Scientist: The binder covers a surface of strands and loops, with a helical edge, where aromatic side chains lie among lysine and arginine. The target is a bacterial DUF1653 domain-containing protein: MNKERYFRHFKGGLYKMITVAKDSETLERMVVYQALYGEKGFWVRPEKMFFETVVRDGIEIPRFKEIMEEEISIL

The starting antibody Fv is: VH: QVQLQQSGPRLVRPSQTLSLTCAISGDSITNWAPAWSWIRQSPSRGLEWLGRTYYQSRWYNDYAVSVKSRITVNPDTSRNQFTLQLNSVTPEDTALYYCARMKLDHDFVIVDYWGQGTLVTVSS VL: QSALTQPASVSGSPGQSITISCTGTSSSNIDFNDVTWYQQHPDKAPKVLLYYVSSRASGVSSRFSGSKSGNTASLTISGLQAEDQADYHCSSWDDSLGYVFGGGTKLTVL

Here is the predicted structure of the unmutated complex.
């Protein structure tokens, strides 16, 4: 099952998740993702940090909010 | 070379709507990399980001909490422009208003181009 | 009340070094890895000096440097010159408030 997963960063910016990999030295899970804007570079971030949320005044805001593929017009 | 040219009235009466327009040259409002922002400056509050619009597959808007109930920022793709509408203004909305390009880059956001500024006075 | 606090003013003599601080308030949720510094001369729009804490914008002198520690970012200007007299603003993204600026610092060169 190879459904594409897309995310919007809270500062703005649309990304595609490529895979989840392990750091070969620490075994920490790392999300590999690609920007869909600008130079379309590849990025890596610990899975815990990628999926973390922030809370201010009782409102929980994800750092990367998942966007349904049907909402993306790049296809 | 990106340039931002502002237009709109300099005097607005209390309770009315402040409306400003920003024309973009040297870039496209549908470019996915930037966001198009309004920022104001006053002696009492300094620089204040008000809100932005940007296109990434669809249009997104973000507004500052302090003005969220009164503000709208709209793109006009046919004219390569964007507008500010600020409803129900008071004298506290008197400020120098800038339109600006906000560059989006993975881990940071910067305002790299600014319009010439429009001093708007809210007074009877 | 800004989510970022700066001193209202600082002064220095030509050739000296000065530092301007930018500190998050206890109620802010500022990304201190993404701090930008703007320089603003009278009657001009701000221009970017530093971004991402310490990266200099194109054409900015190496006399301008930036750092952070905890909830405080700092702009240091070495070899102070008369043209450095301006207002300086820090900024960052707050997870809830959006893009925020510090209150600004007026630098006087004496």
């Amino acid at each position: 099952m190879n459904k594409e997963r897309y995310f919007r960063h809270f500062k703005g910016g649309l990304y595609k998740m490529i895979t989840v990999a392990k750091d070969s030295e620490t075994l920490e899970r790392m999300v590999v993702y690609q920007a869909l804007y600008g130079e379309k570079g590849f990025w890596v971030r610990p899975e815990k940090m990628f999926f973390e949320t922030v809370v201010r005044d009782g409102i929980e805001i994800p750092r990367f909010k998942e966007i349904m593929e049907e909402e993306i017009s790049i296809l | 070379q990106v340039q931002l040219q502002q237009s709109g009235p300099r005097l607005v009466r209390p309770s009315q709507t402040l409306s400003l327009t920003c024309a973009i040259s040297g870039d496209s409002i549908t470019n996915w990399a930037p966001a198009w922002s309004w920022i104001r400056q006053s002696p009492s509050r300094g620089l204040e980001w008000l809100g932005r619009t940007y296109y990434q597959s669809r249009w997104y808007n973000d507004y500052a909490v302090s003005v969220k109930s009164r503000i709208t920022v709209n793109p006009d793709t046919s004219r390569n422009q964007f507008t500010l509408q600020l409803n129900s203004v008071t004298p506290e909305d008197t400020a120098l208003y800038y339109c600006a390009r906000m560059k989006l880059d993975h881990d940071f956001v910067i305002v790299d181009y600014w319009g010439q500024g429009t001093l708007v006075t809210v007074s009877s | 009340q800004s989510a970022l606090t700066q001193p209202a003013s600082v002064s220095g003599s030509p050739g000296q070094s000065i530092t301007i601080s930018c500190t998050g308030t206890s109620s802010s949720n500022i990304d201190f890895n993404d701090v930008t510094w703007y320089q603003q001369h009278p009657d001009k729009a701000p221009k970017v000096l530093l971004y991402y804490v310490s990266s200099r914008a194109s054409g900015v002198s190496s006399r301008f440097s930036g750092s952070k520690s905890g909830n405080t970012a700092s702009l240091t200007i070495s070899g102070l010159q008369a043209e450095d007299q301006a207002d300086y603003h820090c900024s960052s993204w707050d997870d809830s408030l959006g893009y925020v600026f510090g209150g600004g610092t007026k630098l006087t060169v004496l």

How does it sit there?

Colleague: VL D31 and VL D34 form salt bridges with target K11, VL W93 lies against target F10 and K11, and VH H106 nestles among target Y15, Y33 and W43. Numbering runs sequentially along each chain, and residues without VH or VL belong to the target. All structures here are computed, and outcomes reflect predicted interface quality rather than measured affinity.

Scientist: What does VH F108Y do?

Colleague: Predicted binding is about the same, so the starting design stays. Neither ring at this CDR-H3 position keeps a steady hold on the target. New contacts elsewhere, including hydrogen bonds from VL S96 to V55, bring no clear advantage.

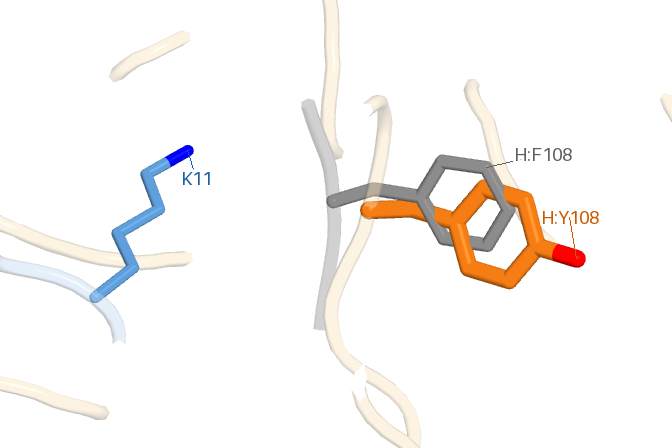
VH F108Y is shown near target K11, with the old side chain gray, the new one orange and target residues blue. Here and below, any dashes link polar atoms that lie close in one sampled model; only those that persist from model to model count as bonds in the text.

Scientist: And VH L104Y, in the same loop?

Colleague: It is predicted to bind more weakly and is dropped. Leucine only grazes K11, G12, G13 and Y37, whereas tyrosine presses against the last three. VH Q56 loses its hydrogen bond to the G13 backbone, so the larger ring may disturb its neighbors.

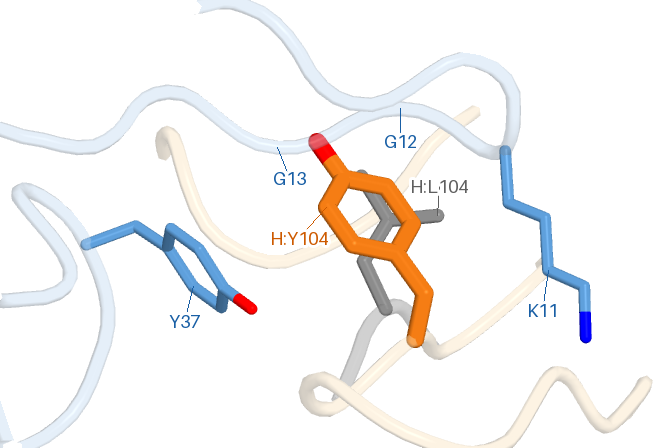
VH L104Y is shown beside target K11, G12, G13 and Y37.

Scientist: How does VH W32V + VH V109Q fare?

Colleague: That design is a far poorer predicted binder. Originally VH W32 in CDR-H1 covers L36 and Y37, and VH V109 rests against K11. The mutant cannot be placed reliably, so lost hydrophobic packing is only a guess, and neither mutation can be singled out.

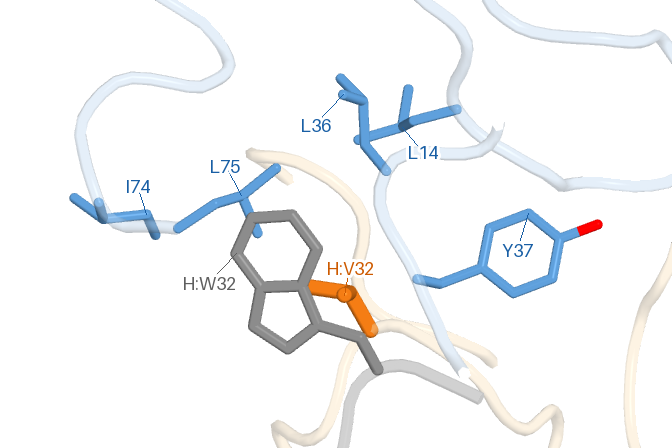
VH W32V is shown with target L14, L36, Y37, I74 and L75.

Scientist: What about VL F32H + VL D95T?

Colleague: The pair is predicted to strengthen binding, giving the best design so far. In CDR-L1, histidine brushes E52 and R63, where phenylalanine had no lasting contact. In CDR-L3, threonine meets F10 and V54 as aspartate did, and elsewhere VH Q56 gains packing against Y37. A neutral side chain may suit the nonpolar F10 and V54 better, but either mutation could be responsible.

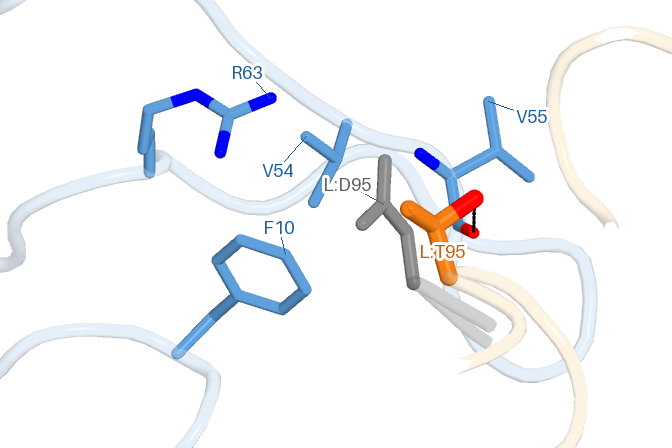
VL D95T is shown with target F10, V54, V55 and R63.

Scientist: With those carried forward, what comes of VH L104E + VL W93S?

Colleague: It is inferior by the score and is set aside. Glutamate engages more than leucine did, lying against K11 and Y37 and hydrogen bonding to the G13 backbone. Serine keeps tryptophan's contact with K11 but gives up F10. Losing aromatic packing or partly burying a charge could outweigh the gains.

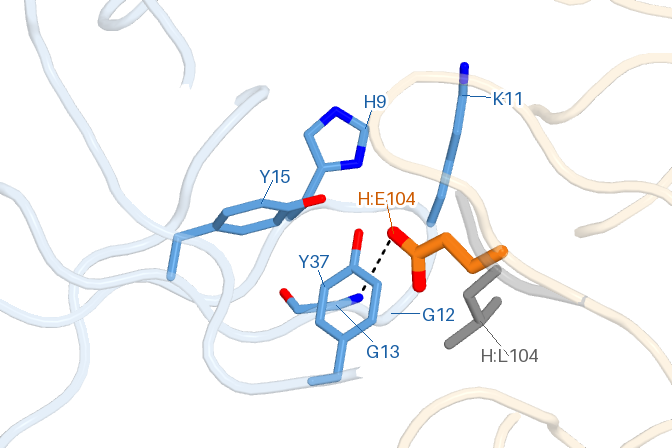
VH L104E is shown near target K11, G13 and Y37.

Scientist: What happens with VL S96D?

Colleague: The prediction hardly moves, so serine stays. It only skims R56, while aspartate rests on D57 and hydrogen bonds to the backbone of V55, D57 and G58. Placing two acidic residues together might offset those bonds.

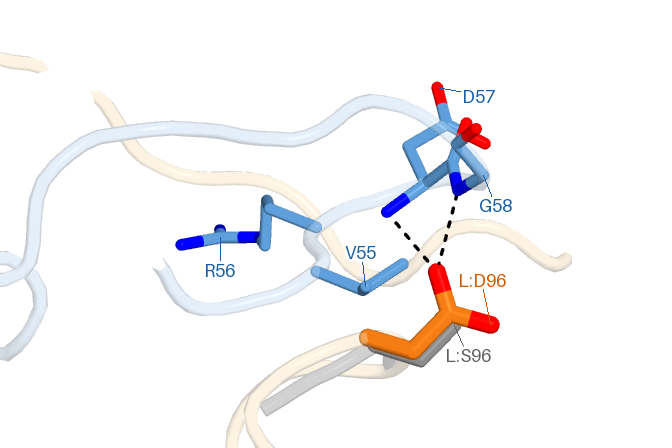
VL S96D is shown alongside target V55, R56, D57 and G58.

Scientist: And VH R52Y, in CDR-H2?

Colleague: This design is predicted to bind more tightly and becomes the best design so far. Both residues hydrogen bond to the K11 backbone, but their neighbors rearrange. VH Y54 trades its hydrogen bond with R8 for packing and a hydrogen bond at G13, VH D62 moves its salt bridge from R8 to R56, and VH S57 loses its bond to S73. Removing a positive charge near R8 and K11 plausibly helps.

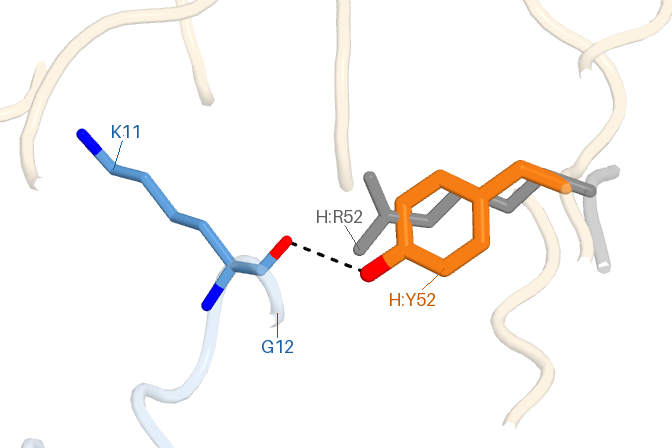
VH R52Y is shown beside target K11 and G12.

Scientist: What does VH Y52R + VH Q56K give?

Colleague: A much poorer predicted binder, which is not kept. Arginine still bonds to the K11 backbone, but VH Y54 returns from G13 to R8, and VH D62 loses R56. Lysine lies along G12, G13 and L14, lacking glutamine's Y37 contact and hydrogen bond to the L14 backbone. The reversal undoes the previous gain, and lysine may add to the cost.

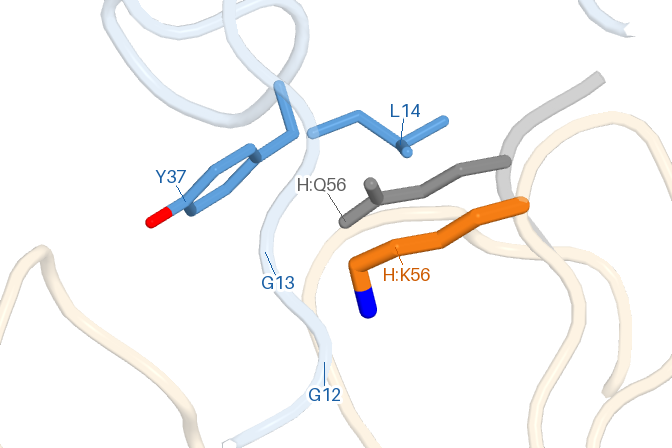
VH Q56K is shown with target G12, G13, L14 and Y37.

Scientist: How about VH R58F + VH D107Y?

Colleague: It is about level with the best design so far, which stays. Phenylalanine contacts E71 and I74, where arginine met L75. In CDR-H3, tyrosine leans on W43, replacing aspartate's salt bridge with R45 and hydrogen bonds to H9 and K11. The two effects could be small or could cancel.

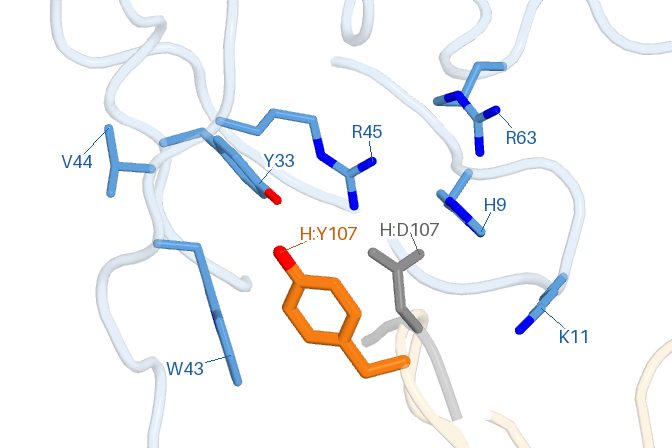
VH D107Y is shown near target H9, K11, W43 and R45.

Scientist: What is the effect of VH W32M?

Colleague: Predicted binding is essentially unchanged, and tryptophan is retained. Methionine makes only glancing contact with L36, Y37 and L75, so tryptophan's fuller packing on L36 and Y37 appears dispensable here.

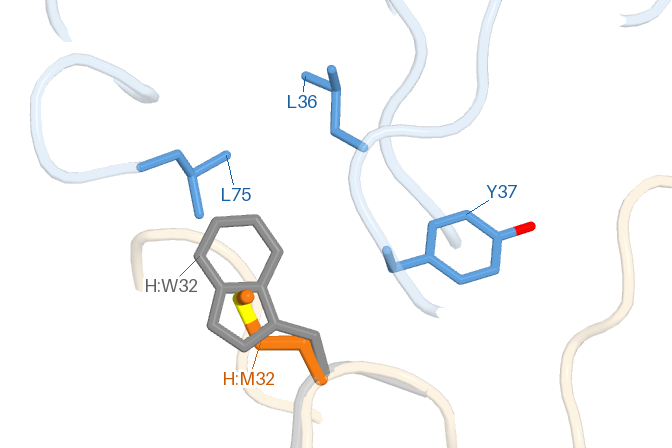
VH W32M is shown beside target L36, Y37 and L75.

Scientist: And VL D31Y?

Colleague: The mutation is predicted to weaken binding, so aspartate remains. It sits against K11 and forms salt bridges with K11 and R63, while tyrosine finds no stable partner. This basic patch seems to favor a negative charge.

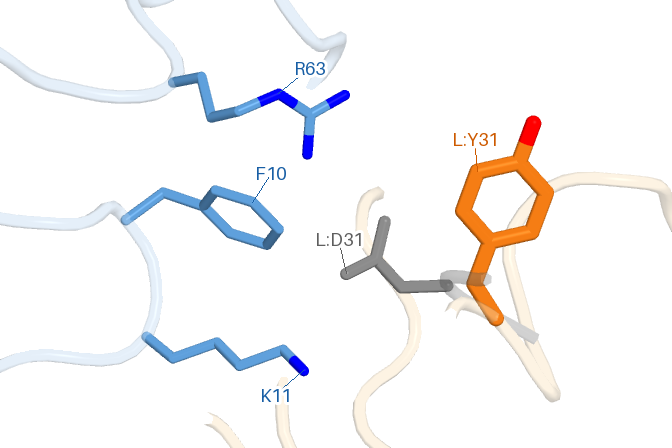
VL D31Y is shown with target F10, K11 and R63.

Scientist: Where does VH H106W + VL W93Q stand?

Colleague: It is far inferior by the score and is discarded. Histidine fits among Y15, Y33 and W43, hydrogen bonding to Y15, Y33 and R45, while VL W93 covers F10 and K11. No dependable arrangement emerges for the mutant. Crowding at the first site or lost packing at the second are possible causes.

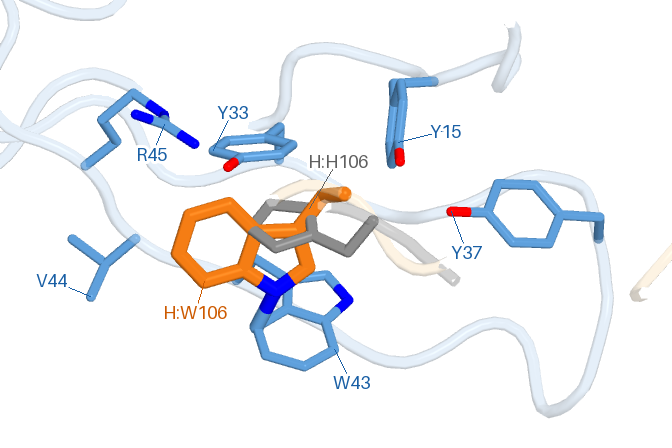
VH H106W is shown among target Y15, Y33, W43 and R45.

Scientist: What does VH D107A do?

Colleague: It makes a better predicted binder, now the best design so far. Alanine gives up aspartate's polar contacts with H9, K11 and R45 and touches W43, while VH H106 gains a hydrogen bond to Y15. VL D31 loses R63 and VL T95 loses V54. A small neutral residue may let the loop settle, though the design with tyrosine here showed similar shifts without a gain, so contacts alone do not explain it.

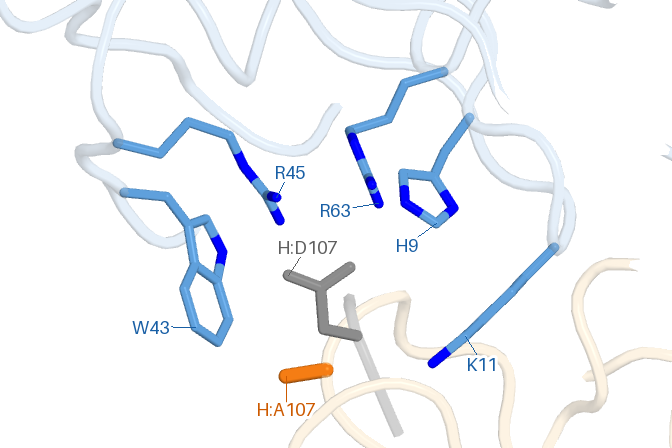
VH D107A is shown near target H9, K11, W43 and R45.

Scientist: Building on that, what about VL G98W?

Colleague: It is predicted to bind far more weakly, so glycine stays. Glycine scarcely reaches R56, whereas tryptophan spreads over F10, R56 and I61, and salt bridges return elsewhere. These added contacts do not account for the decline. Perhaps CDR-L3 needs glycine's backbone freedom.

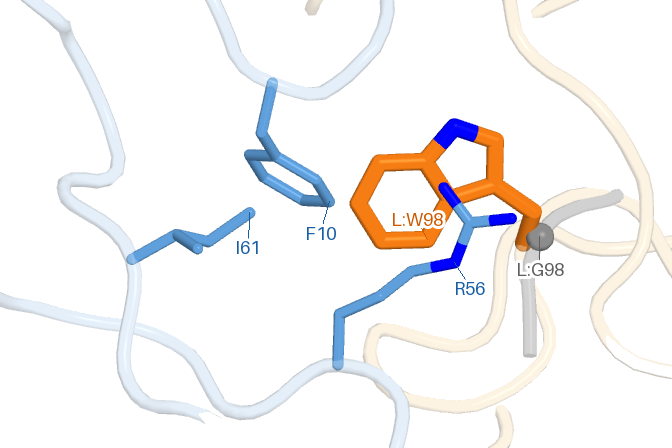
VL G98W is shown with target F10, R56 and I61.

Scientist: How does VH A33T + VH H106L compare?

Colleague: The pair is predicted to weaken binding greatly and is dropped. Threonine adds packing and a hydrogen bond at G38, which alanine merely grazed. Leucine stays among the aromatic residues but loses histidine's F64 contact and hydrogen bonds to K11, Y15 and Y33. VL D31 also lets go of K11. Those polar losses are a plausible cause, although the mutations are not separated.

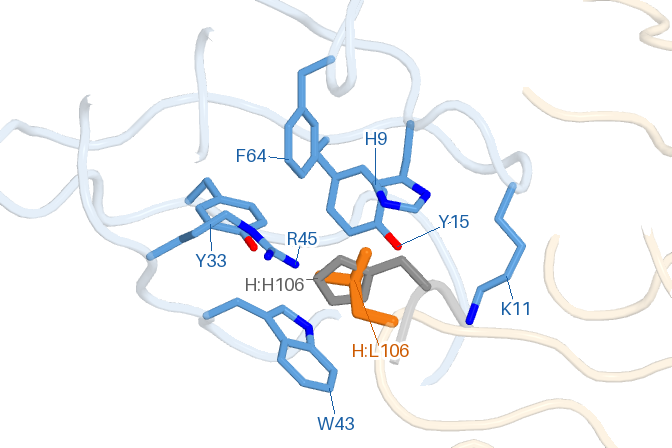
VH H106L is shown among target H9, Y15, Y33, W43 and F64.

Scientist: And VL L97Y?

Colleague: There is no appreciable predicted change, and leucine is kept. Both residues only brush R56, suggesting that this CDR-L3 side chain contributes little.

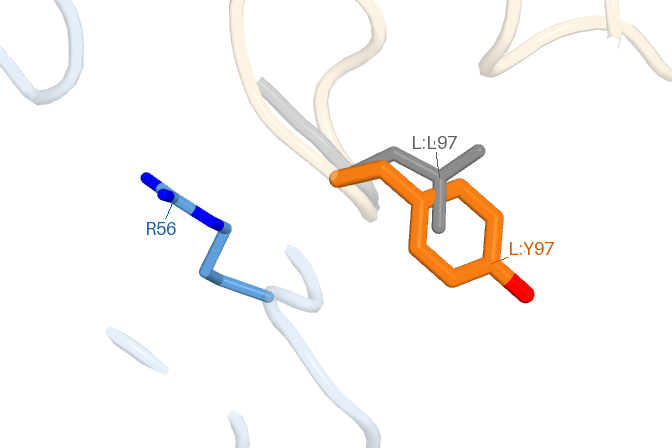
VL L97Y is shown near target R56.

Scientist: Which design is best overall?

Colleague: The one carrying VH R52Y + VH D107A + VL F32H + VL D95T, a far better predicted binder than the start, with a confidently modelled interface. Its sequence is: VH: QVQLQQSGPRLVRPSQTLSLTCAISGDSITNWAPAWSWIRQSPSRGLEWLGYTYYQSRWYNDYAVSVKSRITVNPDTSRNQFTLQLNSVTPEDTALYYCARMKLDHAFVIVDYWGQGTLVTVSS VL: QSALTQPASVSGSPGQSITISCTGTSSSNIDHNDVTWYQQHPDKAPKVLLYYVSSRASGVSSRFSGSKSGNTASLTISGLQAEDQADYHCSSWDTSLGYVFGGGTKLTVL

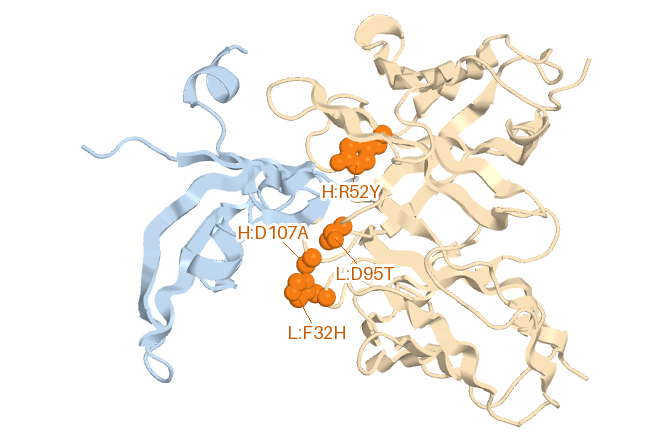
The final complex is shown with the target pale blue, the binder pale orange and the side chains that differ from the start as orange spheres.

Scientist: So what does this target want from a binder?

Colleague: The predictions favor surrounding target K11, with acidic side chains at VL D31 and VL D34, an aromatic ring at VL W93, and a neutral hydrogen bond donor at VH Y52. They favor VH H106, which both packs and hydrogen bonds, in the pocket of Y15, Y33 and W43, with small, uncharged VH A107 beside it. VH Q56 suits the backbone at L14, and VL H32 and VL T95 together suit the region of M49 and F10. The evidence for VH H106, VH Q56 and VL W93 also comes only from paired mutations.

The predictions argue against bulky rings at VH L104 or VL G98, against tyrosine in place of the acid at VL D31, and against positive charge in CDR-H2 facing the stretch from K11 to L14. They favor matching charge and size at each site over simply adding contacts.